Redesigning an antibody against a Pseudohaliea rubra barrel protein

The target is the stress-response A/B barrel domain-containing protein from Pseudohaliea rubra.

Target sequence: MALLLARVRALADEVPGVVSIKAGDNITDRAQGYSHGIIVTLADREALRTYLEHPEHVALGSLLRVHCDVLALDFVDAGS

Starting antibody Fv, numbered sequentially along each chain: VH: EVQLVESGGGLVQPKGSLKLSCAASGFTFSDHSMNWVRQAPGKGLEWVARILIKLLNYATYYADSVKDRFTISRDDSQSMLYLQMNNLKTEDTAMYYCVRPISGSDSDDYGYYFAYWGQGTLVTVSA VL: DIQMTQSTSSLSASLGDRVTISCRASQDVSYFLNWYQQKPDGTVKVLIYYASNLKSGVPSRFSGSGSGTDYSLTISNLEQEDIATYFCQQVKSYPFTFGGGTKLEIK

A model of the two together, with the target as the first chain:
């Protein structure tokens, strides 16, 4: 699992429009059994679309689904 | 200080071969994807090839003009980038630059752009 | 492949002028566009990334704008040090193509 998270973090330098990637172990019992978290911050909706379609992201996503039960949520920060 | 020093350029005949090298220092070479960019005399810049890091399986990408003739490779233990050029054409005559993109280790910039450039090595393909 | 066209290959202007350099992509590049400056000695540096973000340390007289297929670099209050060739580059998809360049000269 640590190797997969390191690969995810490496995408920040390889995929245009990625502002940051944070990834790590879950540290509380509030995640209903999910053991790890990944937060990808993208510059805008065009960057999100490009990220989701990027060949390195697609390859890594396929690998993650072999090893993990994945829940994904895409949203725009509503705090304004 | 990031330094990129290219070598291996020279005069070669069409259909010949040449291998370029780039010695990297001042950063952890194995953490960064690397690129070759070239510029024909009096012409514009042309991206040639890119190789990703070991974590991303050293994936490689090429411009159409060089695909199947050029091979980008790296040796992380020696901090070296290479470009093997086969079946050379007069159109391949150019200054070849070793290039490293921006990284999160350098700045908070979130764009993808070529931040560090070597001085170049000249390849001349002439009959 | 996405082709990048800079329709003006060379441009002469006077000190203090405002100049605009255009870059057109053959298809949408979604702000994944950079502007580089190449000085006469061959040294290359980035000025603008992600269409409009000014790289730290670059003078504020440089600005980038545009969207979709049409992008511009504007230099206000032209200075002698701005003698260079300017290239746009798309980084949306491989191959990462450059425009043909616009050489800027001071009259």
């Amino acid at each position: 699992m640590a190797l997969l998270l390191a690969r995810v973090r490496a995408l920040a330098d390889e995929v245009p429009g990625v502002v940051s990637i944070k990834a790590g172990d879950n540290i509380t019992d509030r995640a209903q059994g999910y053991s790890h978290g990944i937060i990808v911050t993208l510059a805008d909706r065009e960057a999100l679309r490009t990220y989701l379609e990027h060949p390195e992201h697609v390859a890594l996503g396929s690998l993650l689904r072999v090893h993990c039960d994945v829940l994904a949520l895409d949203f725009v920060d509503a705090g304004s | 200080e990031v330094q990129l020093v290219e070598s291996g350029g020279g005069l070669v005949q069409p259909k010949g071969s040449l291998k370029l090298s780039c010695a990297a220092s001042g950063f952890t070479f194995s953490d960064h994807s690397m690129n070759w960019v070239r510029q024909a005399p009096g012409k514009g810049l042309e991206w040639v090839a890119r190789i990703l890091i070991k974590l991303l399986n050293y994936a490689t990408y090429y411009a159409d003009s060089v695909k199947d003739r050029f091979t980008i490779s790296r040796d992380d233990s020696q901090s070296m980038l290479y470009l093997q050029m086969n079946n050379l054409k007069t159109e391949d005559t150019a200054m070849y630059y070793c290039v490293r993109p921006i990284s999160g280790s350098d700045s908070d910039d979130y764009g993808y752009y070529f931040a560090y450039w070597g001085q170049g090595t000249l390849v001349t393909v002439s009959a | 492949d996405i082709q990048m066209t800079q329709s003006t290959s060379s441009l002469s202007a006077s000190l203090g002028d405002r100049v605009t350099i255009s870059c057109r992509a053959s298809q949408d590049v979604s702000y994944f566009l950079n502007w580089y400056q190449q000085k006469p000695d061959g040294t290359v540096k980035v000025l603008i990334y992600y269409a409009s973000n000014l790289k730290s340390g670059v003078p504020s007289r440089f600005s980038g704008s545009g969207s979709g297929t049409d992008y511009s670099l504007t230099i206000s209050n032209l200075e002698q040090e701005d003698i260079a060739t300017y290239f746009c580059q798309q980084v949306k998809s491989y191959p990462f193509t450059f425009g043909g360049g616009t050489k800027l000269e001071i009259k």

All structures and shifts in binding described here are computer predictions, not measurements.

Q: VL K92, in CDR-L3, only grazes target T50. Is K92→R likely to make the binder stickier?

A: No, binding is likely unchanged, and the starting design remains the parent sequence. The arginine lands near target R49, pairing two positive charges, while VH Y110 gains contact with target G17. The effects may be small or may cancel.

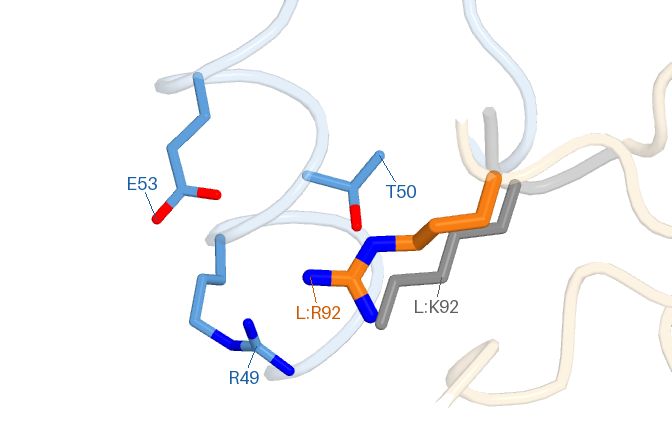
VL K92→R near target R49, T50 and E53, with the old side chain gray, the new one orange and the target's residues blue. Dashes in these pictures mark polar contacts in a single prediction; the text counts only contacts that most of the models share.

Q: VH G104, in CDR-H3, hydrogen-bonds through its backbone to target D13. How does G104→K look for binding?

A: Promising: predicted binding improves, and this becomes the parent sequence. Lysine keeps that bond, packs against target A12 and hydrogen-bonds to the backbone of target V18 and V19. Its long chain and amine tip seem to reach partners that glycine cannot.

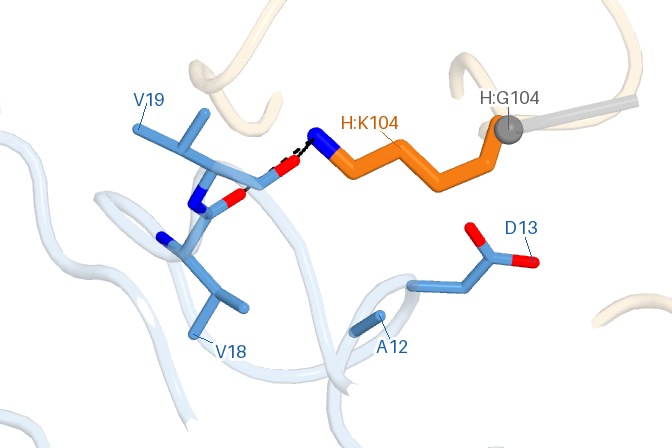
VH G104→K with target A12, D13, V18 and V19.

Q: VH K104 now engages target A12, D13, V18 and V19. Could K104→N cost the binder some of its grip?

A: Yes, the modelled grip loosens, so lysine stays. Asparagine keeps only the backbone bond to D13, as glycine did. It can form hydrogen bonds, but is probably too short to reach V18 and V19.

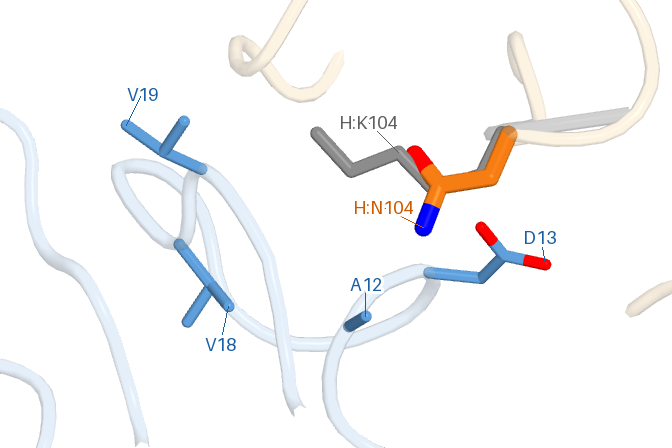
VH K104→N with target A12, D13, V18 and V19.

Q: VH Y112, in CDR-H3, rests against target P16. Is Y112→N likely to make the binder stickier?

A: Yes, likely stickier, and the change joins the parent sequence. Asparagine still touches P16 and adds a hydrogen bond to the backbone of target E14, as VH R50 loses its own bond there. VH L52 gains packing on E14, and VL V91 on P16. A compact amide appears to suit this exposed backbone better than a bulky ring.

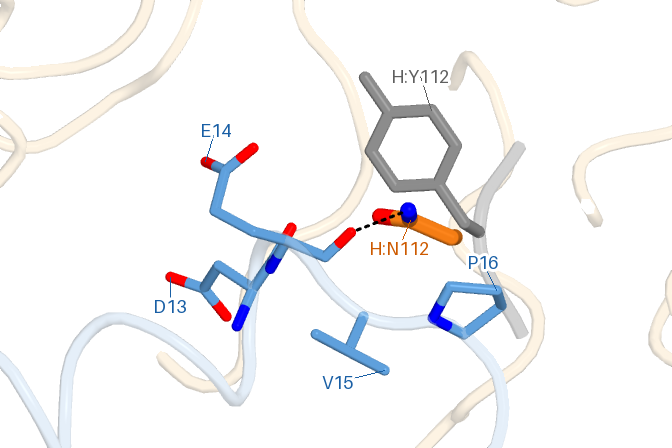
VH Y112→N with target D13, E14, V15 and P16.

Q: VL Y94, in CDR-L3, just brushes target E14. How does Y94→F look for binding?

A: Unremarkable, with predicted binding about the same, so tyrosine is kept. Phenylalanine brushes target H54 instead, and there is a little new packing elsewhere. The tyrosine hydroxyl seems to contribute little.

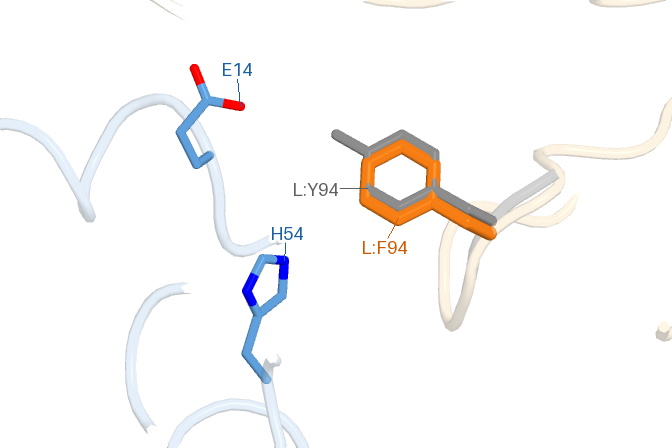
VL Y94→F with target E14 and H54.

Q: VL F32, in CDR-L1, lies against target P16, E46, A47 and T50. Could F32→P weaken the binder's hold?

A: No, the predicted hold tightens greatly, and this is the new parent sequence. Proline touches only P16, and VL S30 loses its hydrogen bond to E46. However, VH Y61 now packs on target P55 and E56, and VL Y31 on target D44. Removing the large ring may let the antibody settle more snugly, or proline may steady the loop. The contacts alone do not explain so large a gain.

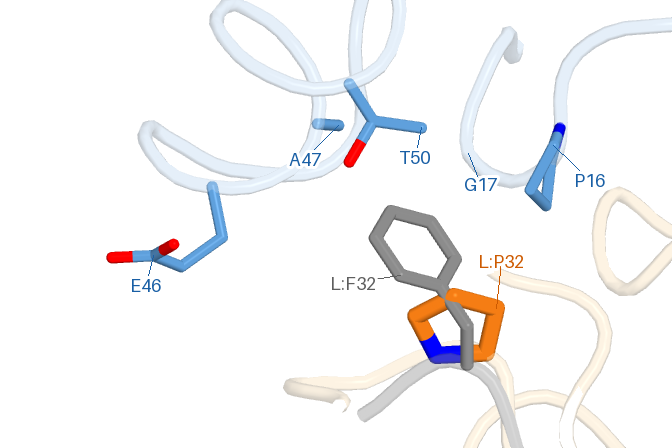
VL F32→P with target P16, G17, E46, A47 and T50.

Q: VH L56, in CDR-H2, packs against A10 and E14 on a target helix. Is L56→N likely to strengthen binding?

A: No, binding is likely far weaker, and leucine stays. The variant has no reliably predicted binding position, so its contacts cannot be read. Leucine presumably covers the nonpolar surface of A10 and the stalk of E14, where a polar amide would be costly to bury.

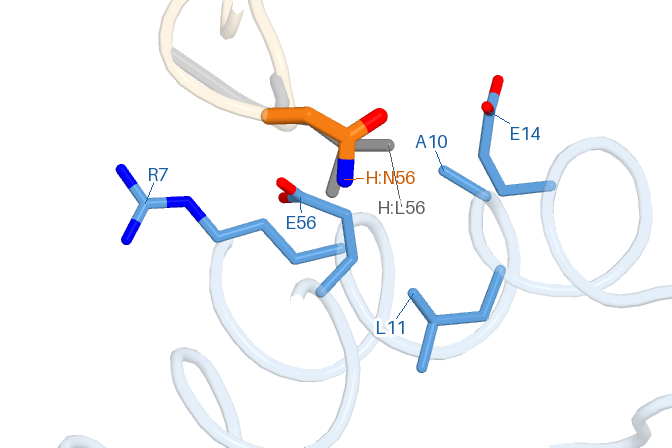
VH L56→N, laid onto the parent's pose, with target R7, A10, L11, E14 and E56.

Q: VH S103, in CDR-H3, hydrogen-bonds to target D13. How does S103→N look?

A: Neutral: computed binding hardly moves, and serine is retained. Asparagine keeps the bond, and both it and VH K104 gain packing on D13. Either small polar residue seems able to do the job.

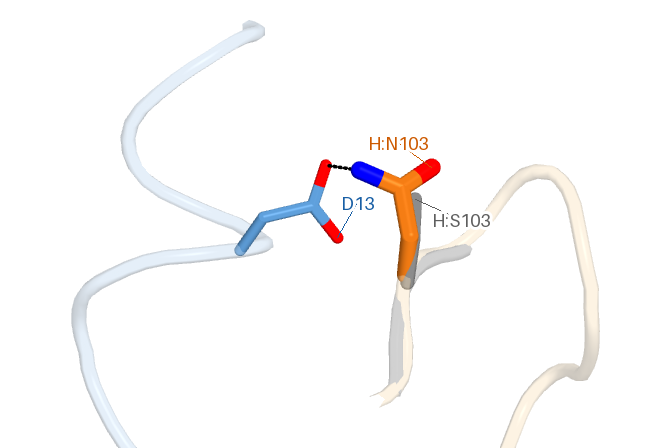
VH S103→N with target D13.

Q: VH L52, in CDR-H2, sits against target E14 and E56. Could L52→Y cost the binder some grip?

A: Yes, the modelled grip loosens sharply, and the change is dropped. Tyrosine keeps both contacts and adds target H54, but VH Y61 loses its packing on target P55 and E56, and VL Y50 loses target P16. The larger ring may act as a wedge, lifting other parts of the antibody away.

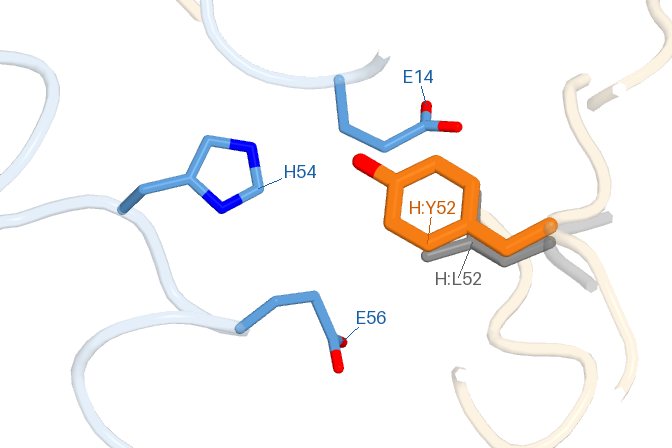
VH L52→Y with target E14, H54 and E56.

Q: VH N57, in CDR-H2, has only a glancing contact with target R7. Is N57→P likely to make the binder stickier?

A: No, it is likely about as sticky as before, and the parent sequence stands. Proline makes no lasting contact with the target. VH L55 picks up target L3, while VL Y50 loses target P16. This position seems peripheral, and the loop appears to tolerate proline here.

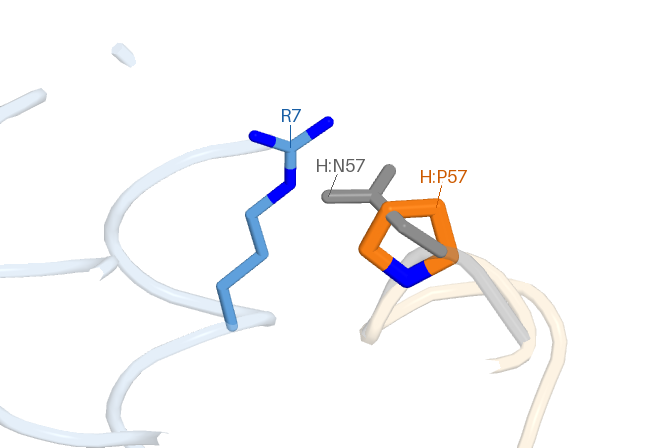
VH N57→P with target R7.

Q: VL S30, in CDR-L1, packs against target E46. How does S30→R look for binding?

A: Unremarkable, with no clear predicted difference, so serine stays. Arginine forms salt bridges with target E46 and E53, but also presses against the positive target R49. Elsewhere, some packing is lost, along with a hydrogen bond from VL K92 to target T50. Repulsion and these losses plausibly offset the new bridges.

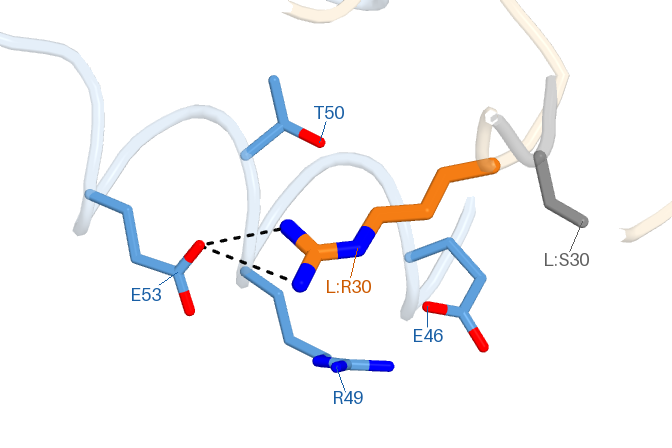
VL S30→R with target E46, R49, T50 and E53.

Q: VH K104 packs on target A12 and hydrogen-bonds with target D13, V18 and V19. Could K104→Y loosen the binder's grip?

A: Yes, the predicted grip is far looser, and lysine is kept. No dependable bound arrangement emerges for this variant. A rigid ring probably cannot follow lysine's slender path to the target backbone, and may crowd the site in a way that glycine and asparagine do not.

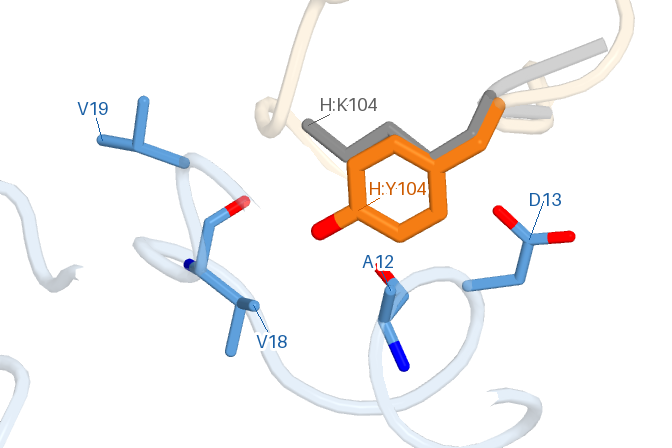
VH K104→Y, laid onto the parent's pose, with target A12, D13, V18 and V19.

Q: In the current parent sequence, VL Y94 lightly touches target E14, H54 and P55. Is Y94→M likely to make the binder stickier?

A: No, likely less sticky, so tyrosine remains. Methionine finds no stable contact, VH R50 loses a hydrogen bond to the backbone of target D13, and VH Y61 loses its packing on target P55 and E56. Since phenylalanine is tolerated, an aromatic ring here may help hold nearby binder side chains in place.

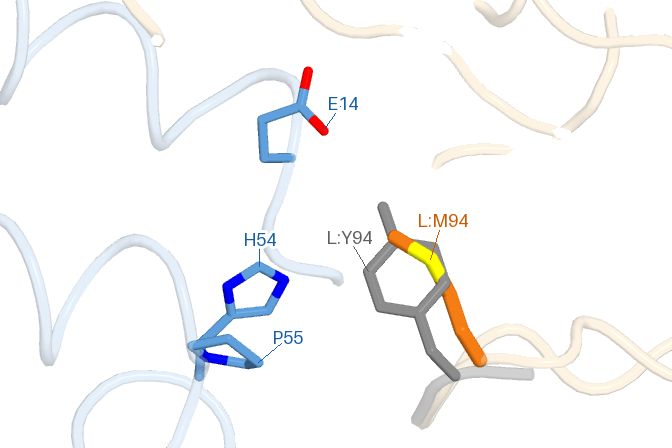
VL Y94→M with target E14, H54 and P55.

Q: VH Y110, in CDR-H3, covers target G17, V19 and A43, and shares a backbone-to-backbone hydrogen bond with G17. How does Y110→L look?

A: Much the same in predicted binding, and the parent sequence is unchanged. Leucine covers the same residues, although the backbone bond and a little packing elsewhere disappear. This nonpolar patch apparently accepts a sizeable hydrophobic side chain with or without a ring.

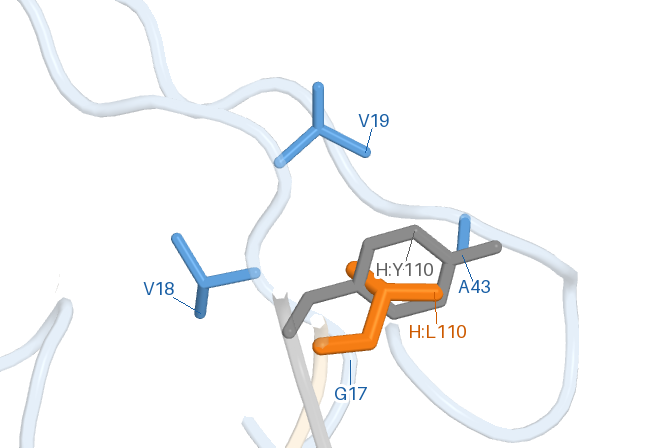
VH Y110→L with target G17, V18, V19 and A43.

Q: Could VH Y110→A, replacing that same cover over target G17, V19 and A43, cost the binder some grip?

A: Yes, the computed grip slackens, and tyrosine stays. Alanine touches only G17, and VL K92 loses its hydrogen bond to target T50. The backbone bond to G17 also goes, but leucine loses it without penalty, so leaving V19 and A43 bare is the likelier cause.

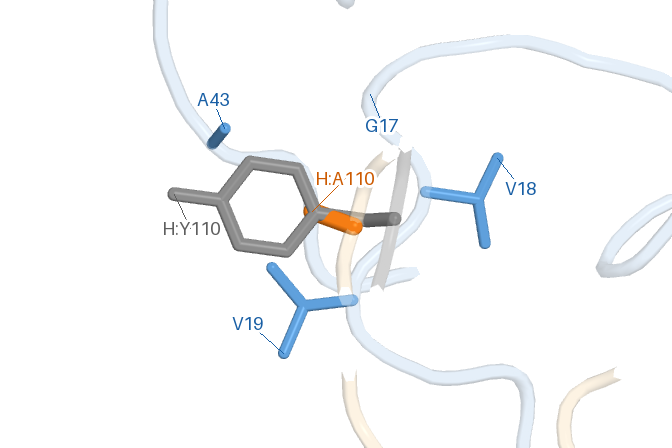
VH Y110→A with target G17, V18, V19 and A43.

The best design overall carries VH G104→K + VH Y112→N + VL F32→P. It is predicted to bind far better than the starting antibody, with a confidently modelled interface.

Final sequence: VH: EVQLVESGGGLVQPKGSLKLSCAASGFTFSDHSMNWVRQAPGKGLEWVARILIKLLNYATYYADSVKDRFTISRDDSQSMLYLQMNNLKTEDTAMYYCVRPISKSDSDDYGNYFAYWGQGTLVTVSA VL: DIQMTQSTSSLSASLGDRVTISCRASQDVSYPLNWYQQKPDGTVKVLIYYASNLKSGVPSRFSGSGSGTDYSLTISNLEQEDIATYFCQQVKSYPFTFGGGTKLEIK

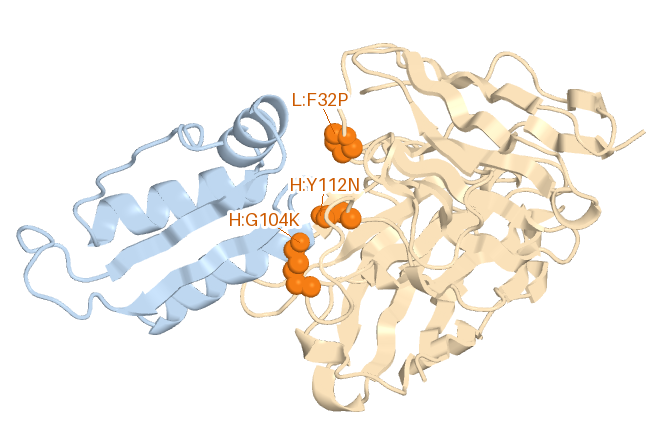
The final complex, with the target pale blue, the binder pale orange and the side chains that differ from the start as orange spheres.

The predictions favor a binder centered on target A10 through V19, where a helix runs into a loop. Polar side chains suit its acidic groups and exposed backbone: lysine at VH 104 reaches target V18 and V19, asparagine at VH 112 bonds to the backbone of target D13 and E14, and serine or asparagine at VH 103 meets D13. VH S33 and R50, never varied here, hold the E14 side chain.

Around this core, the predictions favor hydrophobic residues of fitting size: leucine at VH 52 and 56, and tyrosine or leucine at VH 110 over target V19 and A43. They also prefer proline to phenylalanine at VL 32 beside target P16, and an aromatic ring at VL 94.

The choices to avoid, on these predictions, are tyrosine at VH 52 or 104, a short side chain at VH 104 or 110, a polar amide at VH 56 and methionine at VL 94. Arginine near target R49 brings no expected gain, even when it forms salt bridges.